# Nanobody substitutions against a Shewanella CesT family chaperone

The target was a CesT family type III secretion system chaperone from Shewanella sp.

Target sequence: MSDSFSGTRSGSFTGTRPLHQQTVSAWISSIGQDRGLPLNLGEDGHCSLQCGDELQCIIEVPADDETQAVFLYIPLLSLPENDAAQLALTKAALELNMFGLETGGSQISLDNRTQHLVLSFAAQVEMLDEELFRQILGDFLDMGVSLHAKFLELSEQSLPSQHIKPATNSIIV

Starting nanobody (numbered sequentially, not by an antibody scheme): EVQLVESGGGLVQAGGSLRLSCVASGIDLDGYIMAWYRQPPGNERDWVATIYNKNLKYADSVKGRFTVSRDNAKNTLYLQMNSLEPEDTATYYCWDRFSDIWGQGTLVTVSS

A model of the two together, with the target as the first chain:
Amino acid sequence: MSDSFSGTRSGSFTGTRPLHQQTVSAWISSIGQDRGLPLNLGEDGHCSLQCGDELQCIIEVPADDETQAVFLYIPLLSLPENDAAQLALTKAALELNMFGLETGGSQISLDNRTQHLVLSFAAQVEMLDEELFRQILGDFLDMGVSLHAKFLELSEQSLPSQHIKPATNSIIV
Amino acid sequence: EVQLVESGGGLVQAGGSLRLSCVASGIDLDGYIMAWYRQPPGNERDWVATIYNKNLKYADSVKGRFTVSRDNAKNTLYLQMNSLEPEDTATYYCWDRFSDIWGQGTLVTVSS
């Protein structure tokens, strides 16, 4: 049973990549060499980068030939359960999507599966070269760090001050 | 609202030159990824060039003949087209990656 599956999957993914995956893989490897990091595009078309102290950027290059796109995304933070904080964060994200994102293609979205606000970017690989990709990636990473800090601060400010413990003090009496 | 308006197209003899303009409103072109595309009659749109900050890329079919430039004071993107060939006949569009908005296009016809 288990032996019948390996050949088909291995042959499809290990032999040849579409040109756009090969291209982005080369860019990622070049960036890794400059930084002393073993960066590569995995067989699944993904690469993860450390972004600031707490974030990861995911580079995704699907094998799908129709779009031939590269995607970048950074999960910025998990939405808090508090309704007021959720409203403040989602409102701020919508406002930023209108005017506040400078990379000219970045968007903040809600990943409903993980309940995260996610910074994302997409472009067709054919319109990029390594220098454009490096500039876009660098700007995207910087934006992710900045937005993460902004949303954490807004989340803390939007929680009602935790109910002042006068109820605890009142009960003691 | 974001708007992109192309102009400068027309009829030109092979070997001639044209300069296209794309005037943007609702965004500042500086800091945005912009591109030129073209759609030959009866065909799909083809990518022509990309600009982001100081970085430029051109399609092989136009490299050395076309030059992209930007005037931030006028919020305008330009496409200088030299040594035009009949194969360059198309409607030319500027495109903004952020809004995924296309202009209405400007027709360039290159006669042999």

Every structure and binding effect described here was predicted by computation, not measured.

## CDR2 and the target helix around Leu132

Trial 1 made p.Gly31Gln/p.Asn55Trp in the nanobody, and the pair was computed to be strongly unfavorable relative to the starting design. Gly31 in CDR1 had only grazed target Glu102, Thr103 and Gly104, while Asn55 in CDR2 had rested against target Leu132. The variant could not be placed reliably on the target. Both substitutions added bulk, so crowding was plausible, but neither could be blamed individually.

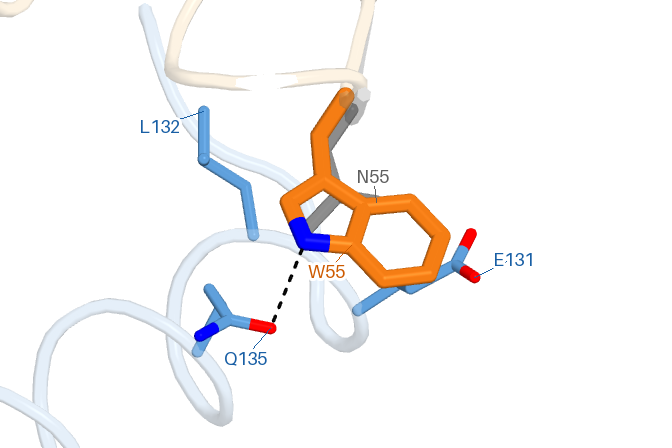
Close-up of p.Asn55Trp, with the old side chain in gray, the new one in orange, and target Glu131, Leu132 and Gln135 in blue. The close-ups each come from a single predicted structure, whose polar contacts are dashed; some don't hold up in repeat predictions, and the text doesn't count them.

With p.Asn53Phe in trial 2, the modelled interaction got much weaker. This CDR2 asparagine had made only glancing contact with target Gln135 and Asp139, and no dependable binding arrangement emerged once it was replaced. A rigid, nonpolar ring may have been a poor neighbor for an amide and a carboxylate, which both favor water or polar partners.

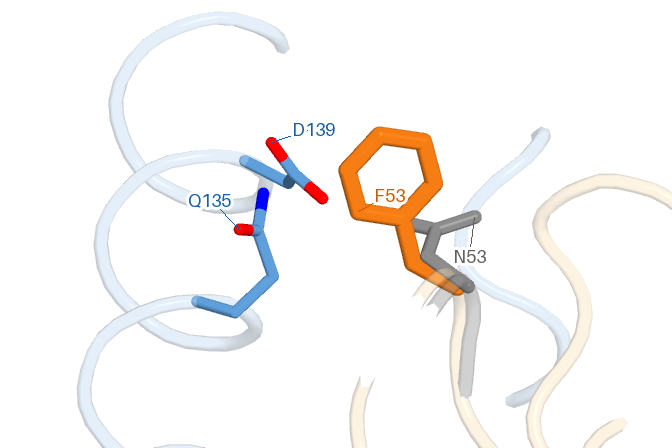
The p.Asn53Phe variant laid onto the earlier design's pose, beside target Gln135 and Asp139.

The variant in trial 3, p.Asn55Ser, was predicted to bind more weakly. Asparagine had leaned on target Leu132, whereas the serine variant's placement was uncertain. A side chain that is both short and polar may have offered the leucine too little useful surface. The starting design remained the running best.

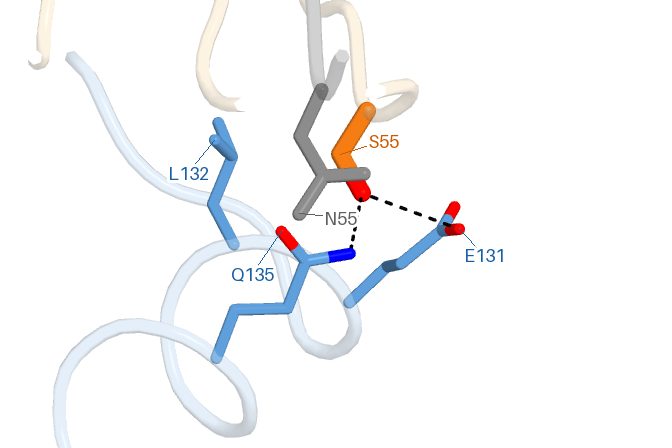
Close-up of p.Asn55Ser with target Glu131, Leu132 and Gln135.

Trial 4 combined p.Tyr52Ile/p.Phe98His, and predicted binding fell sharply. Tyr52 in CDR2 had lain against target Gln135 and Ile136 and hydrogen-bonded to Asp139, while Phe98 in CDR3 had covered target Gly104 and Gly105. The new contacts could not be established. Isoleucine cannot form the tyrosine's hydrogen bond, and histidine offers a smaller, more polar ring to a glycine-rich surface, so either change could have contributed.

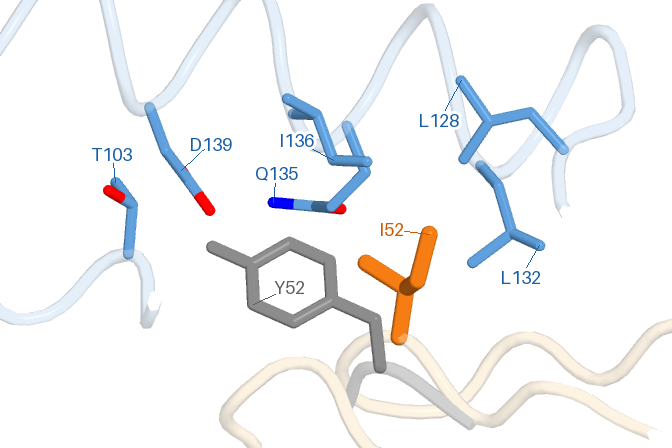
The p.Tyr52Ile substitution, with the variant laid onto the earlier design's pose, near target Leu132, Gln135, Ile136 and Asp139.

## CDR3 and the target strand at Ala122

Trial 5 introduced p.Arg97Asn, and the modelled interaction got much stronger. The binder's Arg97 had pressed against target Ala122 and hydrogen-bonded to its backbone. Asn97 kept a backbone hydrogen bond but gave up the packing, so the contacts alone did not explain the gain. Perhaps a short, neutral amide satisfied the strand without the cost of immobilizing a long side chain and stripping water from its charge. This variant became the running best.

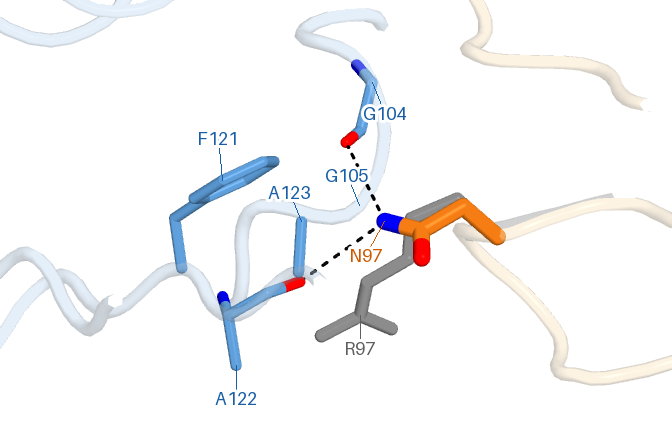
Close-up of p.Arg97Asn with target Gly104, Gly105, Phe121, Ala122 and Ala123.

## The CDR2 face and the CDR1 rim

In trial 6, p.Tyr52His/p.Asn53Gly was computed to be highly unfavorable against the new running best. There, the binder's Tyr52 had contacted target Leu132, Gln135 and Ile136 and hydrogen-bonded to Asp139, with binder Asn53 at the fringe. The variant had no trustworthy modelled position. Histidine's shorter reach and glycine's backbone flexibility were both possible causes, which this trial could not separate.

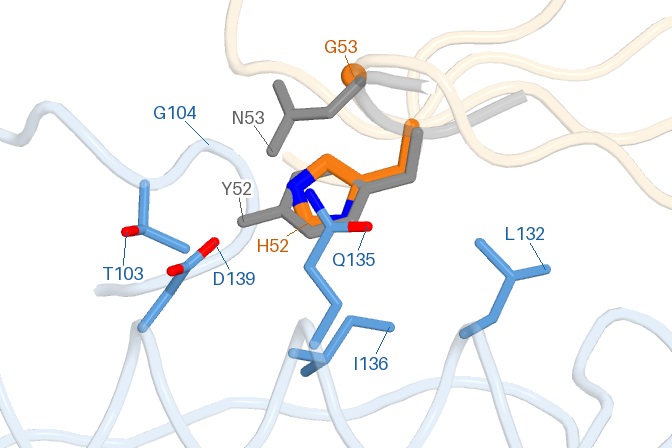
Close-up of p.Tyr52His/p.Asn53Gly with target Leu132, Gln135, Ile136 and Asp139.

Trial 7, p.Thr50Tyr, gave a nanobody predicted to bind far more weakly. Thr50 in CDR2 had nestled against target Met127 and Leu132 and hydrogen-bonded to the Met127 backbone. With tyrosine there, the complex was poorly defined. Both residues carry a hydroxyl, but tyrosine holds it at the far end of a ring that probably did not fit this space.

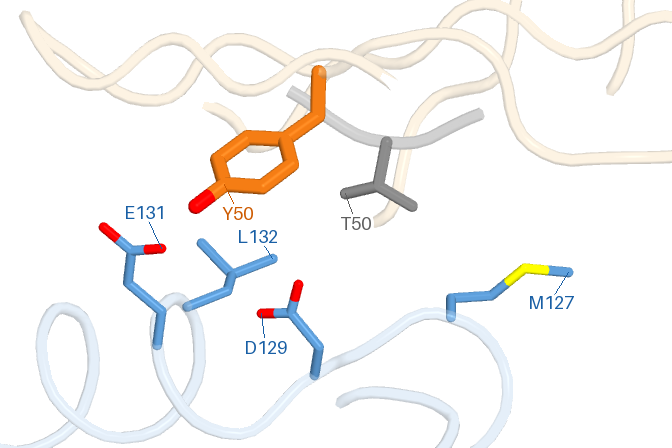
Close-up of p.Thr50Tyr with target Met127, Asp129, Glu131 and Leu132.

After p.Tyr32Arg in trial 8, the modelled interaction was essentially unchanged. In the running best, this CDR1 tyrosine had hydrogen-bonded to the backbone of target Leu101, whereas arginine only brushed target Phe99 and Gly100. The bond apparently contributed little, as is common at an interface rim where water competes. The substitution was not kept.

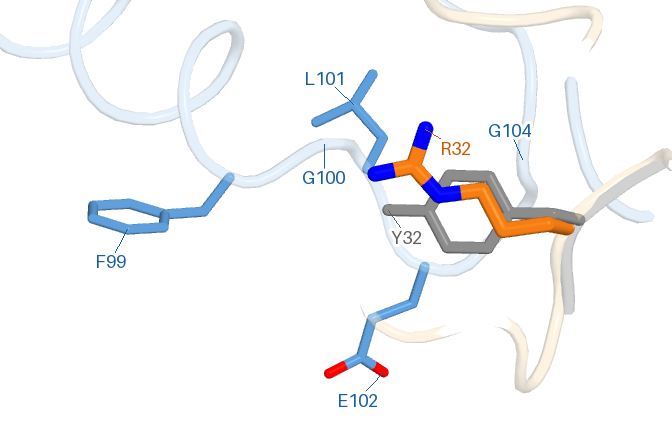
Close-up of p.Tyr32Arg with target Phe99, Gly100, Leu101 and Glu102.

Trial 9 made p.Asn53Asp, which was computed to be about neutral. Asparagine had skimmed target Gln135 and Asp139, and aspartate retained only the light contact with Gln135. A negative charge near target Asp139 might have been repulsive, but the side chain presumably stayed distant or solvated enough to avoid a penalty. The running best kept Asn53.

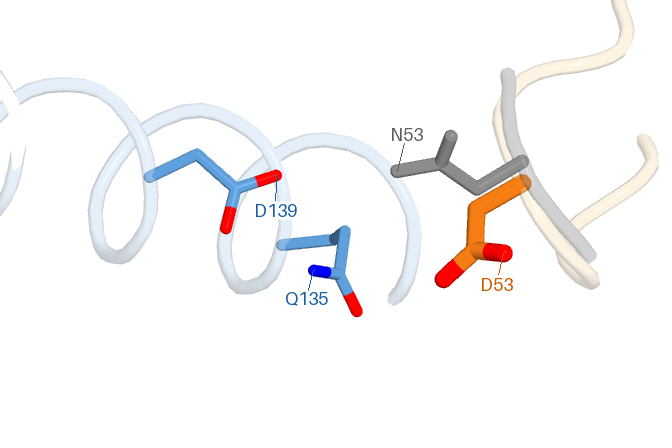
Close-up of p.Asn53Asp with target Gln135 and Asp139.

In trial 10, p.Tyr52Phe greatly weakened the modelled interaction. Phenylalanine still lay against target Leu132, Gln135 and Ile136, but the hydrogen bond to Asp139 was gone. A new hydrogen bond from binder Tyr37 to target Gln124 did not compensate. Because only a hydroxyl had been removed, this was the cleanest evidence that the bond to Asp139 mattered. That reading also fitted the losses in the paired trials with isoleucine or histidine here, and Tyr52 stayed.

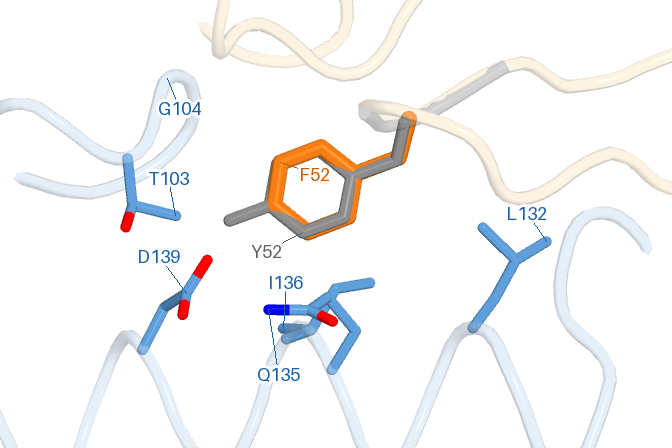
Close-up of p.Tyr52Phe with target Leu132, Gln135, Ile136 and Asp139.

## CDR1 and CDR2 around target Ile136 and Asp139

The p.Ile33Leu variant of trial 11 was predicted to bind more tightly. Ile33 in CDR1 had contacted target Phe121 and Ile136, while leucine contacted Met127 and Ile136. The two side chains have the same size, but leucine branches one carbon farther from the backbone, which may have suited the shape of this hydrophobic patch. Leu33 joined Asn97 in the running best.

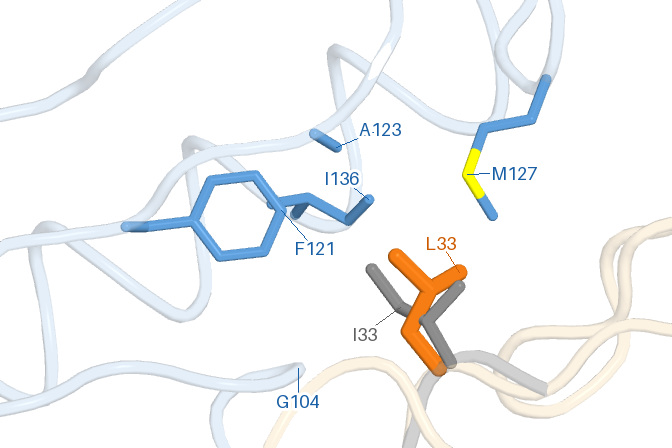
Close-up of p.Ile33Leu with target Phe121, Ala123, Met127 and Ile136.

Trial 12 paired p.Tyr32Arg/p.Asn53Arg and was computed to be favorable. Binder position 32 stayed marginal, trading light contacts with target Gly100, Leu101 and Glu102 for a light contact with Phe99. Binder Arg53 went beyond asparagine's faint contacts, lying along target Gln135 and forming a salt bridge with Asp139. Framework Val2 also came to rest on target Phe99.

Since p.Tyr32Arg alone had been neutral, Arg53 was the likelier source of the gain, although that comparison predated Leu33. Its length and positive charge plausibly let it engage the target's carboxylate. Both arginines were carried forward.

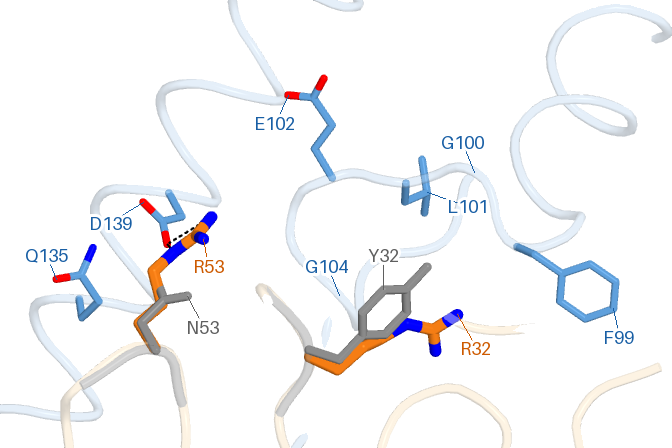
Close-up of p.Tyr32Arg/p.Asn53Arg with target Phe99, Gly100, Leu101, Glu102, Gln135 and Asp139.

## CDR2 along target Glu126 to Leu132

With p.Lys57Asp in trial 13, predicted binding became far weaker. The binder's Lys57 had hydrogen-bonded to the backbone of target Glu126 and Leu128 and stretched alongside Leu128 and Asp129. No reliable placement was found for the variant. Aspartate is shorter and cannot donate hydrogen bonds to backbone carbonyls, and its charge was probably unwelcome in this acidic stretch. Lys57 was retained.

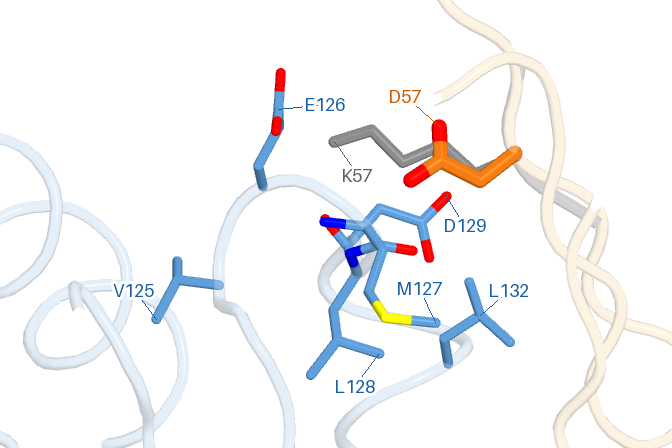
The p.Lys57Asp variant laid onto the earlier design's pose, near target Glu126, Met127, Leu128 and Asp129.

Trial 14, p.Asn55Ala, left the modelled interaction about where it was. Alanine preserved the contact with target Leu132 and added Glu131, while binder Arg53 lost its packing against target Gln135. The asparagine amide therefore seemed dispensable. Serine's earlier loss may have reflected its polarity or the different background, since small size was tolerated here. Alanine was not adopted.

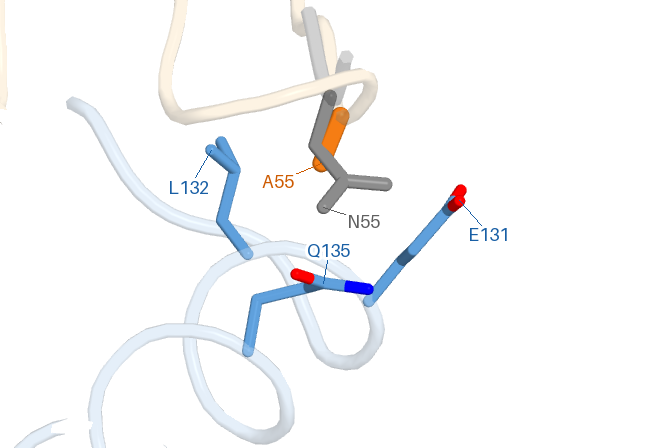
Close-up of p.Asn55Ala with target Glu131, Leu132 and Gln135.

In trial 15, p.Asn55Ile made no appreciable difference to computed binding. Isoleucine reached target Glu131 and Gln135 as well as Leu132, which asparagine had already contacted. Nonpolar surface laid against polar side chains may have earned little, so a broader footprint did not mean tighter predicted binding. The running best was unchanged.

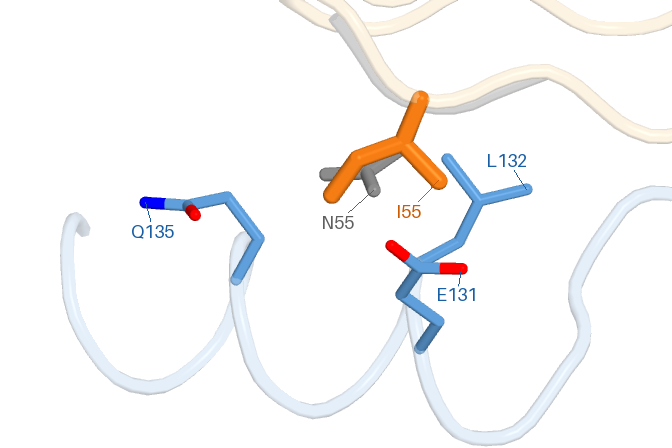
Close-up of p.Asn55Ile with target Glu131, Leu132 and Gln135.

Trial 16 made p.Leu33Ile/p.Thr50Leu, and the modelled interaction got much weaker. In the running best, binder Leu33 had contacted target Phe121, Met127, Leu128 and Ile136, of which isoleucine kept only Phe121 and Ile136. Binder Leu50 still met target Met127 and Leu132 but lacked threonine's hydrogen bond to the Met127 backbone.

Elsewhere, binder Tyr52 gained contact with target Leu132, while framework Val2 left target Phe99 and framework Trp47 left target Glu126 and Met127, suggesting a shift of the whole binder. Reversing the favorable change at position 33 and losing the hydrogen bond could both have contributed, but p.Thr50Leu was never tested alone. Neither substitution was kept.

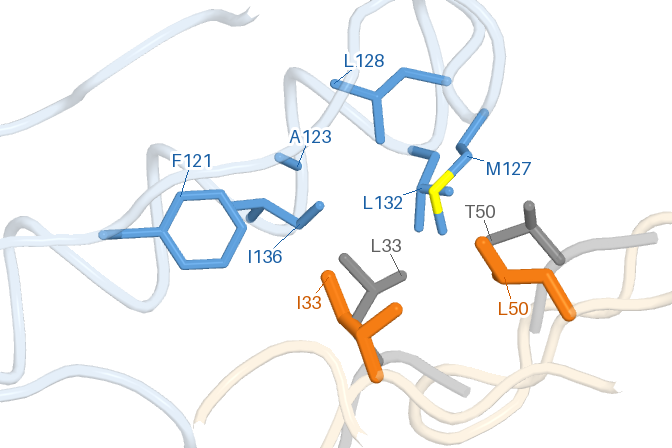
Close-up of p.Leu33Ile/p.Thr50Leu with target Phe121, Met127, Leu128, Leu132 and Ile136.

## The whole interface

The overall best was the design from trial 12, carrying p.Tyr32Arg/p.Ile33Leu/p.Asn53Arg/p.Arg97Asn. It was predicted to bind far more tightly than the starting nanobody, with a confidently modelled interface.

Final nanobody: EVQLVESGGGLVQAGGSLRLSCVASGIDLDGRLMAWYRQPPGNERDWVATIYRKNLKYADSVKGRFTVSRDNAKNTLYLQMNSLEPEDTATYYCWDNFSDIWGQGTLVTVSS

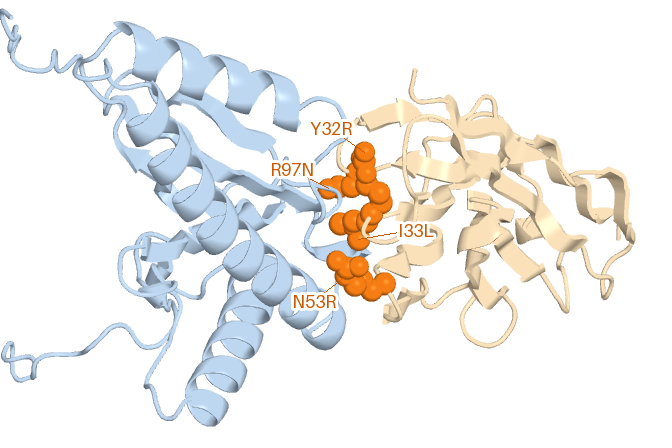
The whole final complex, with the target in pale blue, the binder in pale orange and the side chains that differ from the start as orange spheres.

The predictions favored a binder that covered the target's hydrophobic patch of Phe121, Met127, Leu128, Leu132 and Ile136 and surrounded it with well-placed polar groups. Leucine was preferred to isoleucine at binder position 33. Target Asp139 was best served by tyrosine at binder position 52, hydroxyl included, and probably by arginine at 53. The target backbone favored the binder's compact Thr50 at Met127, its long, positive Lys57 at Glu126 and Leu128, and asparagine over arginine at binder position 97, beside target Ala122. Binder Val2, Trp47, Trp95 and Phe98 added nonpolar contacts, but their individual importance was not tested.

Binder position 32 accepted tyrosine or arginine, and position 55 accepted asparagine, alanine or isoleucine. The predictions argued against removing the Tyr52 hydroxyl, placing phenylalanine at 53, serine at 55 or aspartate at 57, and replacing Thr50 with a bulky side chain.